Engineer: The target is a CopG family ribbon-helix-helix protein from Nitrososphaeraceae.

Target sequence: MKTATKRRKSATEGVTFRLPSDNLEQLCKEAETRQISVNTLVNQIVNEHLDWHLYAAQAKLYYVPKPFISRVLEKFTEQQLSELAEASAKKDFVDIGLLLRGEFTMSSFLSILENWSRISDIPYRAEEIENTQKIIIEHNMGSKYSYLFKEIYRLLLENSFETKAKFDITDNTIVLTFDQGARPLEKETEC

Starting minibinder: MIIRFYFKVWFRSGKKKRIEIDIELEPDEIFLSADRAQDIAEKLYENDENVKDIFSIRAVKVEE

Structure prediction before any mutation:
Amino acid sequence: MKTATKRRKSATEGVTFRLPSDNLEQLCKEAETRQISVNTLVNQIVNEHLDWHLYAAQAKLYYVPKPFISRVLEKFTEQQLSELAEASAKKDFVDIGLLLRGEFTMSSFLSILENWSRISDIPYRAEEIENTQKIIIEHNMGSKYSYLFKEIYRLLLENSFETKAKFDITDNTIVLTFDQGARPLEKETEC
Amino acid sequence: MIIRFYFKVWFRSGKKKRIEIDIELEPDEIFLSADRAQDIAEKLYENDENVKDIFSIRAVKVEE
Repeated sequence: MKTATKRRKSATEGVTFRLPSDNLEQLCKEAETRQISVNTLVNQIVNEHLDWHLYAAQAKLYYVPKPFISRVLEKFTEQQLSELAEASAKKDFVDIGLLLRGEFTMSSFLSILENWSRISDIPYRAEEIENTQKIIIEHNMGSKYSYLFKEIYRLLLENSFETKAKFDITDNTIVLTFDQGARPLEKETEC
Repeated sequence: MIIRFYFKVWFRSGKKKRIEIDIELEPDEIFLSADRAQDIAEKLYENDENVKDIFSIRAVKVEE
């Protein structure tokens, strides 16, 4: 951290905003539908903006219909997809880590994987039992999508982060399993 | 701004070596930084037939 860093985990401060009444009414209705407070909803929106949308355009991320991407991927062979996966793991996902989290590390990669899935409305679930992490991504975008992204994640985990991973894929789901190990008290970084 | 890339060079013998490459760029160029760093790393070893692969293991922004 280059400047004084303020942890926001347990601290809150109050501020008053004036919102157009129609916007406030819609926020209240949405909060009721989700069965959360308006304060909780607003914090979710702000967090989403600060953690993702603020940097997404700079990272060259944009919205594309999922069925269109699925159809594009179907035009490639698995060999072509493997070549794309290598290029992406060496370049695109490194830049994405830097742009969205300020660094490319295993921690930033896992954080982005979760946020990207949630922002994209892709069901994401993570389970940790002892030292084993299991991540389930139900993308519903076809076997070529599963193959491409399984290869990207494998290369990042195994070659960039030296973490062995087991993958089980279907036409619509990627399951990845890896050991994070017990964390030593002193060492998460090599810096 | 400066981005520091840490690479691991994998040799066919099984040996591994770590290298660092700093990329200076404008803020609106950051999406190109890994491509540039990878190209530089590959060029450093382009004539070494014993190199199997080169992967970035970490990248961070460096204070000036």

Analyst: Every structure here, and every gain, loss or lack of change in binding, is computed rather than measured.

Engineer: What happens with phenylalanine 55 to tryptophan and valine 60 to lysine, both in the binder's third strand?

Analyst: The pair is predicted to strengthen binding and becomes the template. Trp55 keeps the phenylalanine's contacts with the target's Lys90, Leu155 and Asn159, and its larger ring also reaches Glu86 and Ala89. Position 60 only grazes the target either way, so tryptophan is the likelier cause, though it isn't tested alone.

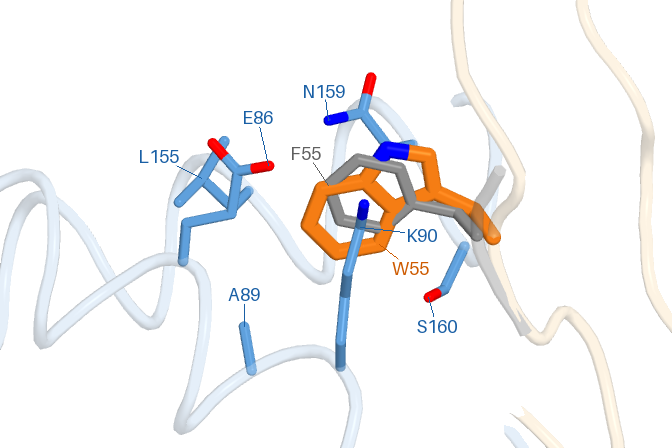
Phenylalanine 55 to tryptophan near Glu86, Ala89, Lys90, Leu155 and Asn159, with the old side chain gray, the new one orange and target residues blue. Only one of the repeated predictions is pictured each time, with dashes for its possible hydrogen bonds; the text goes by what most predictions agree on, which may be fewer bonds.

Engineer: And glutamine 38 to serine, in the binder's helix?

Analyst: The modelled interaction gets weaker. Gln38 lies against the target's Lys90 and Lys91, while serine, probably too short, only brushes Lys91.

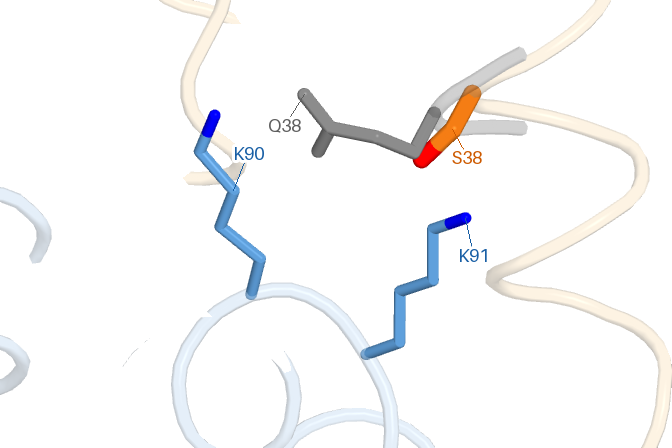
Glutamine 38 to serine, beside the target's Lys90 and Lys91.

Engineer: What about alanine 34 to lysine, in the same helix?

Analyst: That is predicted to impair binding. Lys34 keeps alanine's contacts with the target's Val94 and Asp95 and hydrogen bonds to the Lys90 backbone. But binder residues 34, 35 and 38 all lose their hold on Lys91, including Asp35's salt bridge, and gains elsewhere don't compensate. The added positive charge may repel that lysine.

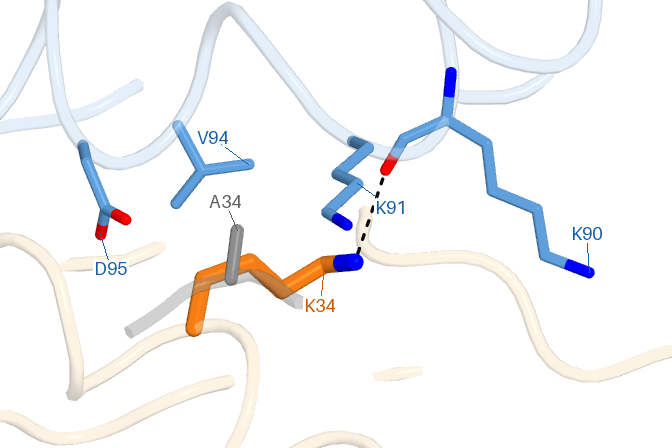
Alanine 34 to lysine, with the target's Lys90, Lys91, Val94 and Asp95.

Engineer: Suppose we combine alanine 34 to arginine with glutamine 38 to aspartate.

Analyst: This mutant is far less likely to bind, by the model. It has no reliable placement on the target, so its contacts can't be read. Another positive charge at 34 and a shorter side chain at 38 could both contribute.

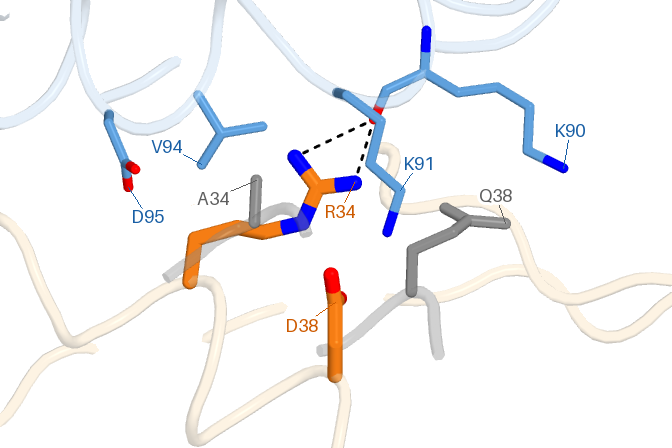
Alanine 34 to arginine and glutamine 38 to aspartate, with the target's Lys90, Lys91, Val94 and Asp95.

Engineer: How about alanine 34 to histidine, with phenylalanine 5 to tyrosine in the first strand?

Analyst: Predicted binding is about the same, so the template stays. Tyr5 still covers the target's Val94 and Leu98 and adds a hydrogen bond to Asp95, while the binder's Ser33 loses its own. His34 preserves alanine's contacts, suggesting that bulk alone isn't the trouble there.

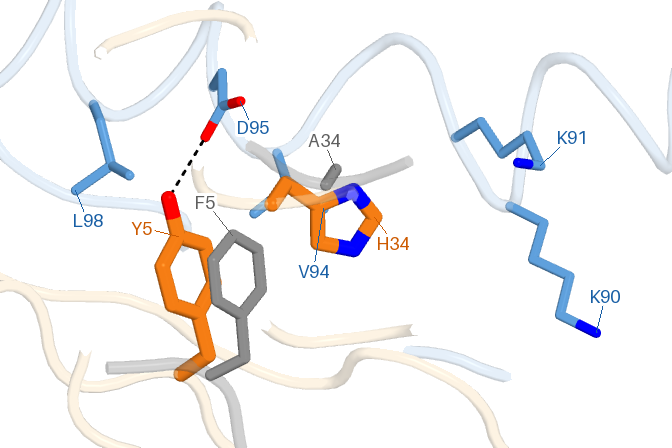
Alanine 34 to histidine and phenylalanine 5 to tyrosine, near the target's Lys91, Val94, Asp95 and Leu98.

Engineer: Isoleucine 3 to glutamate in that strand, plus leucine 32 to phenylalanine in the loop before the helix?

Analyst: The modelled interaction hardly changes. Glu3 gives up the target's Leu98 and brings a like charge near Asp95, which residue 32 still only skims. The binder's Lys61 may compensate by meeting Leu98 and forming a backbone hydrogen bond with Gly102.

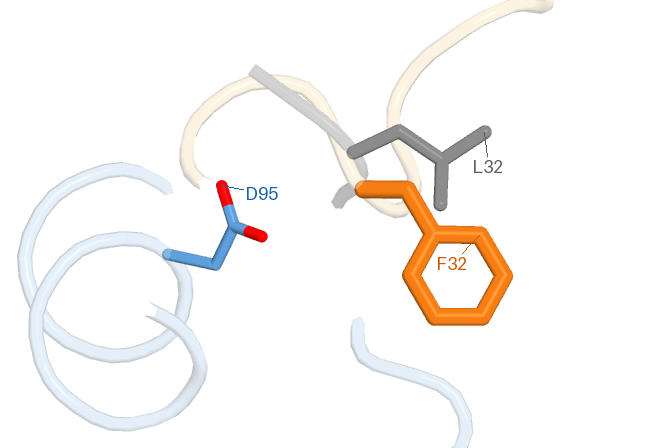
Leucine 32 to phenylalanine, beside the target's Asp95.

Engineer: What does the binder's lysine 60 to tyrosine do?

Analyst: It is predicted to bind about equally well. The ring rests on the target's Glu103, which lysine hardly reaches, but this contact seems to add little.

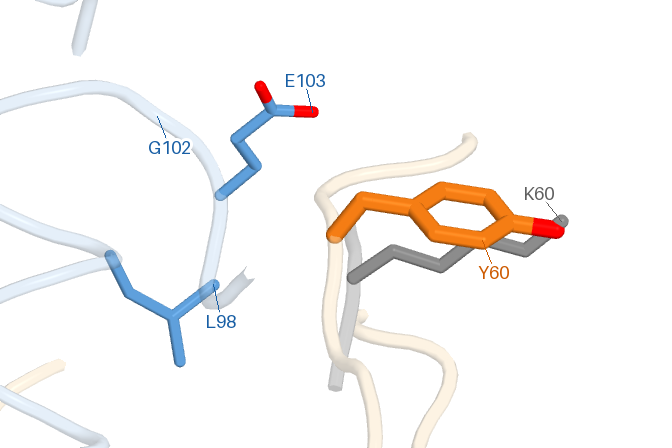
Lysine 60 to tyrosine, near the target's Leu98, Gly102 and Glu103.

Engineer: And lysine 60 to arginine, with glutamate 20 to threonine in the second strand?

Analyst: Predicted binding holds steady. Position 20 has no lasting target contact, and Arg60, like lysine, merely grazes the target's Leu98, Gly102 and Glu103.

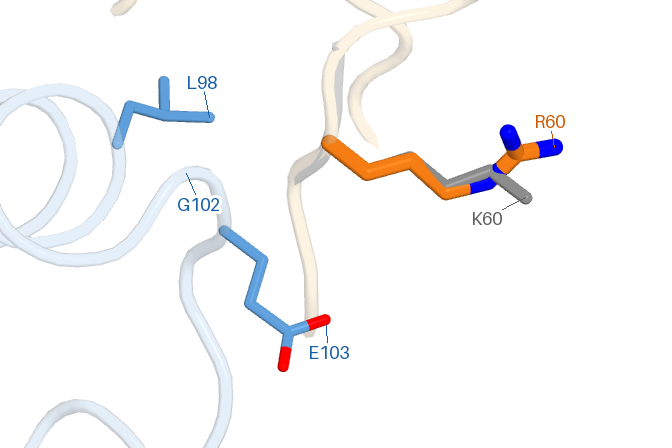
Lysine 60 to arginine, near the target's Leu98, Gly102 and Glu103.

Engineer: What about phenylalanine 31 to tryptophan in the loop, with aspartate 35 to glutamate in the helix?

Analyst: Together they are predicted to improve binding, giving a new template. Phe31 lies on the target's Lys60, whereas Trp31 spreads over Asp95, Ile96 and Leu99, and the binder's Leu32 gains a backbone hydrogen bond to Asp95. Glu35 touches the target's Lys91 but lacks aspartate's salt bridge. Covering more hydrophobic surface plausibly explains the gain, though neither mutation is isolated.

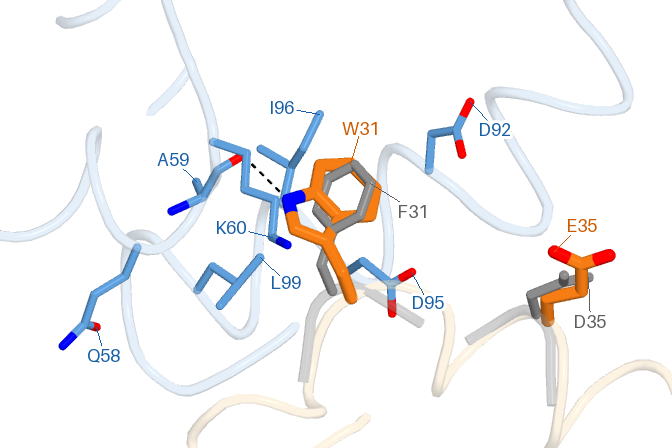
Phenylalanine 31 to tryptophan and aspartate 35 to glutamate, with the target's Lys60, Asp92, Asp95, Ile96 and Leu99.

Engineer: Lysine 8 to arginine and serine 56 to isoleucine, in the first and third strands?

Analyst: The model sees little difference, so neither is kept. Arg8 retains the salt bridge to the target's Glu162 and adds a hydrogen bond to the Asn159 backbone, while Ile56 reaches Val94 and Phe104. Losing the bond from the binder's Leu32 to Asp95 may offset those gains.

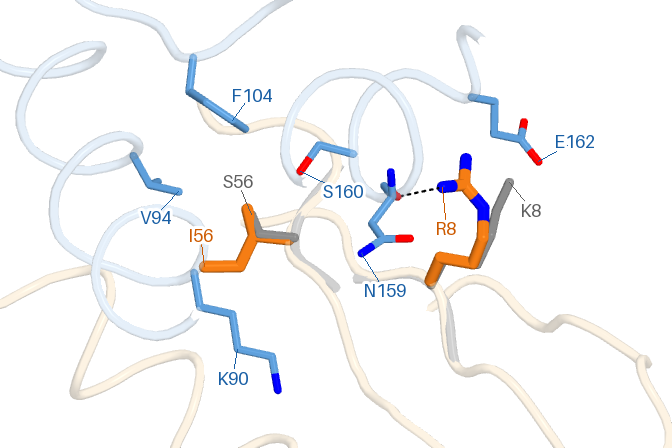
Serine 56 to isoleucine and lysine 8 to arginine, with the target's Val94, Phe104, Asn159, Ser160 and Glu162.

Engineer: How do tryptophan 55 to glutamine and lysine 61 to serine fare in the third strand?

Analyst: They are predicted to weaken binding sharply. Gln55 keeps only the target's Asn159, abandoning Glu86, Ala89, Lys90 and Leu155. Position 61 remains marginal, which points to the missing ring as the main cause.

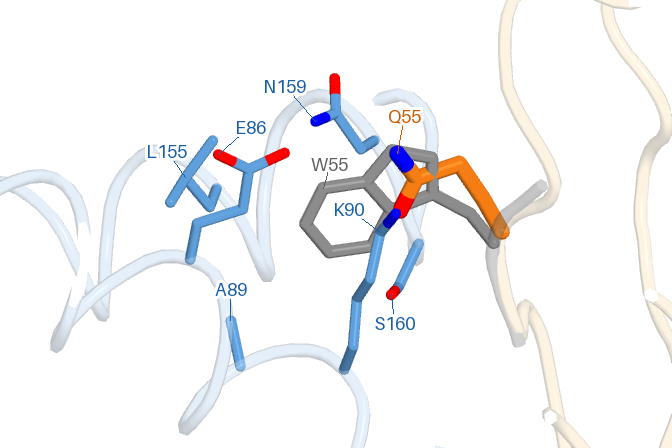
Tryptophan 55 to glutamine, with the target's Glu86, Ala89, Lys90, Leu155 and Asn159.

Engineer: What about leucine 32 to glycine, in the loop?

Analyst: The modelled interaction gets stronger, and this becomes the template. The backbone hydrogen bond to the target's Asp95 survives, the binder's Ile30 now reaches Leu98, and Glu35 forms a salt bridge with Lys91. Glycine's flexibility may let its neighbors settle more closely.

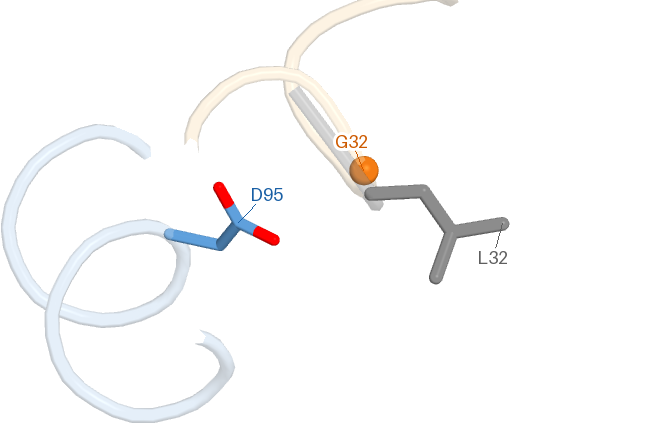
Leucine 32 to glycine, beside the target's Asp95.

Engineer: And arginine 12 to lysine, in another loop?

Analyst: Predicted binding is essentially unchanged. The charge is conserved, and neither side chain stays in touch with the target.

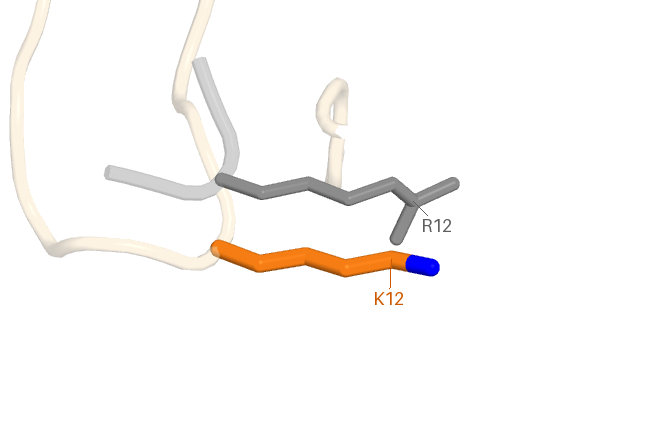
Arginine 12 to lysine, with no target residue close enough to draw.

Engineer: Then arginine 12 to phenylalanine, with serine 56 to phenylalanine?

Analyst: That mutant is predicted to bind much worse. Phe56 reaches the target's Val94 and Phe104, as isoleucine does, but the binder's Phe5 loses Val94, Ile30 loses Leu98 and Ile57 loses Ser160. The ring may be too bulky here. Phe12 stays clear of the target, though an indirect effect can't be excluded.

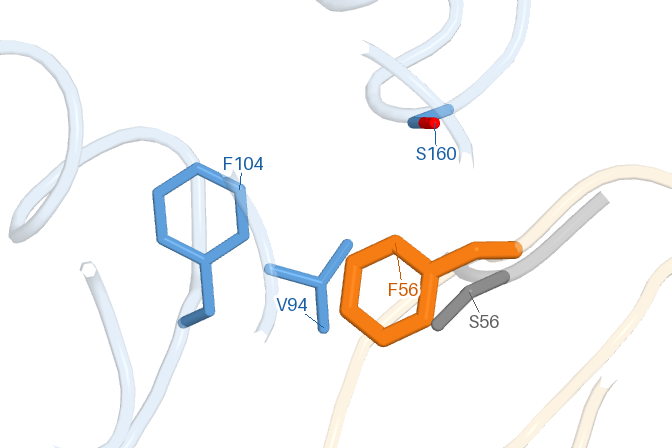
Serine 56 to phenylalanine, with the target's Val94, Phe104 and Ser160.

Engineer: Phenylalanine 5 to glutamate, together with aspartate 53 to tryptophan in the third strand?

Analyst: The pair is predicted to impair binding. Glu5 largely leaves the target's Val94 and Leu98, a hydrophobic patch ill suited to a charge. Trp53 touches Asn159 and removes a like charge near Glu86, but sacrifices the salt bridge to Lys90. Either mutation could be responsible.

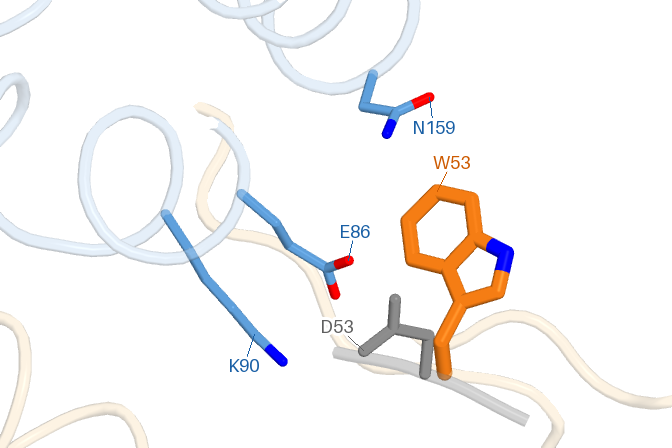
Aspartate 53 to tryptophan, with the target's Glu86, Lys90 and Asn159.

Engineer: What about lysine 8 to arginine with lysine 61 to glutamate?

Analyst: The modelled interaction stays about level. Arg8 again keeps the target's Glu162 and bonds to the Asn159 backbone without evident benefit. Residue 61 only brushes the target's Gly102, whichever charge it carries.

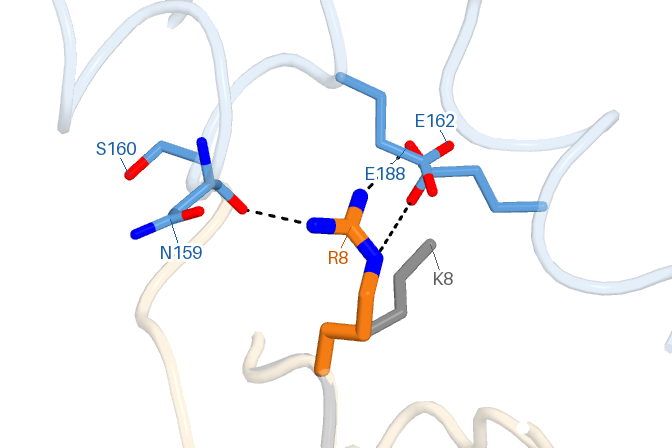
Lysine 8 to arginine, with the target's Asn159, Ser160 and Glu162.

Engineer: And isoleucine 3 to leucine, with serine 13 to alanine in a loop?

Analyst: It is about as likely to bind, by the model. Leu3 takes over the contact with the target's Leu98, although the binder's Ile30 slips off it. Position 13 makes no stable contact.

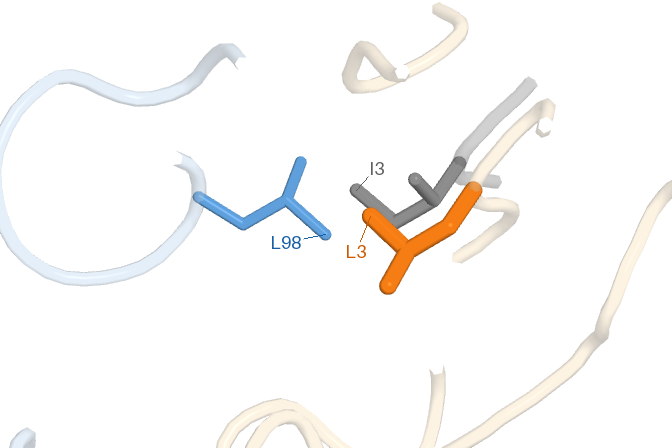
Isoleucine 3 to leucine, beside the target's Leu98.

Engineer: Which design comes out best overall?

Analyst: The template carrying Trp31, Gly32, Glu35, Trp55 and Lys60. It is predicted to bind far better than the start, with a confidently modelled interface.

Final sequence: MIIRFYFKVWFRSGKKKRIEIDIELEPDEIWGSAERAQDIAEKLYENDENVKDIWSIRAKKVEE

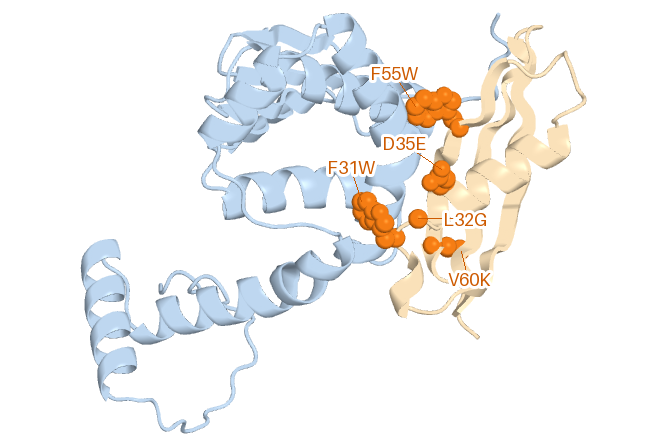
The final complex, with the target pale blue, the binder pale orange and the side chains that differ from the start as orange spheres.

Engineer: So what does this target want from a binder?

Analyst: The predictions favor large aromatic side chains at two sites: Trp55 against the target's Ala89, Lys90, Leu155 and Asn159, and Trp31 over Ile96 and Leu99. They also favor an aromatic ring at binder position 5, covering Val94 and Leu98, and glycine at 32.

The preferred designs keep acidic residues at 35 and 53 for the target's Lys91 and Lys90, a basic one at 8 for Glu162, and glutamine at 38. Backbone hydrogen bonds link binder residues 32 and 34 to Asp95, 56 to Ser160, and 59 to Phe104. Binder positions 3, 13, 20, 60 and 61 appear tolerant.

The predictions argue against positive charge at 34 and shortening residue 38. Less certainly, since those mutations come in pairs, they disfavor losing the ring at 55 or 5 and adding one at 56.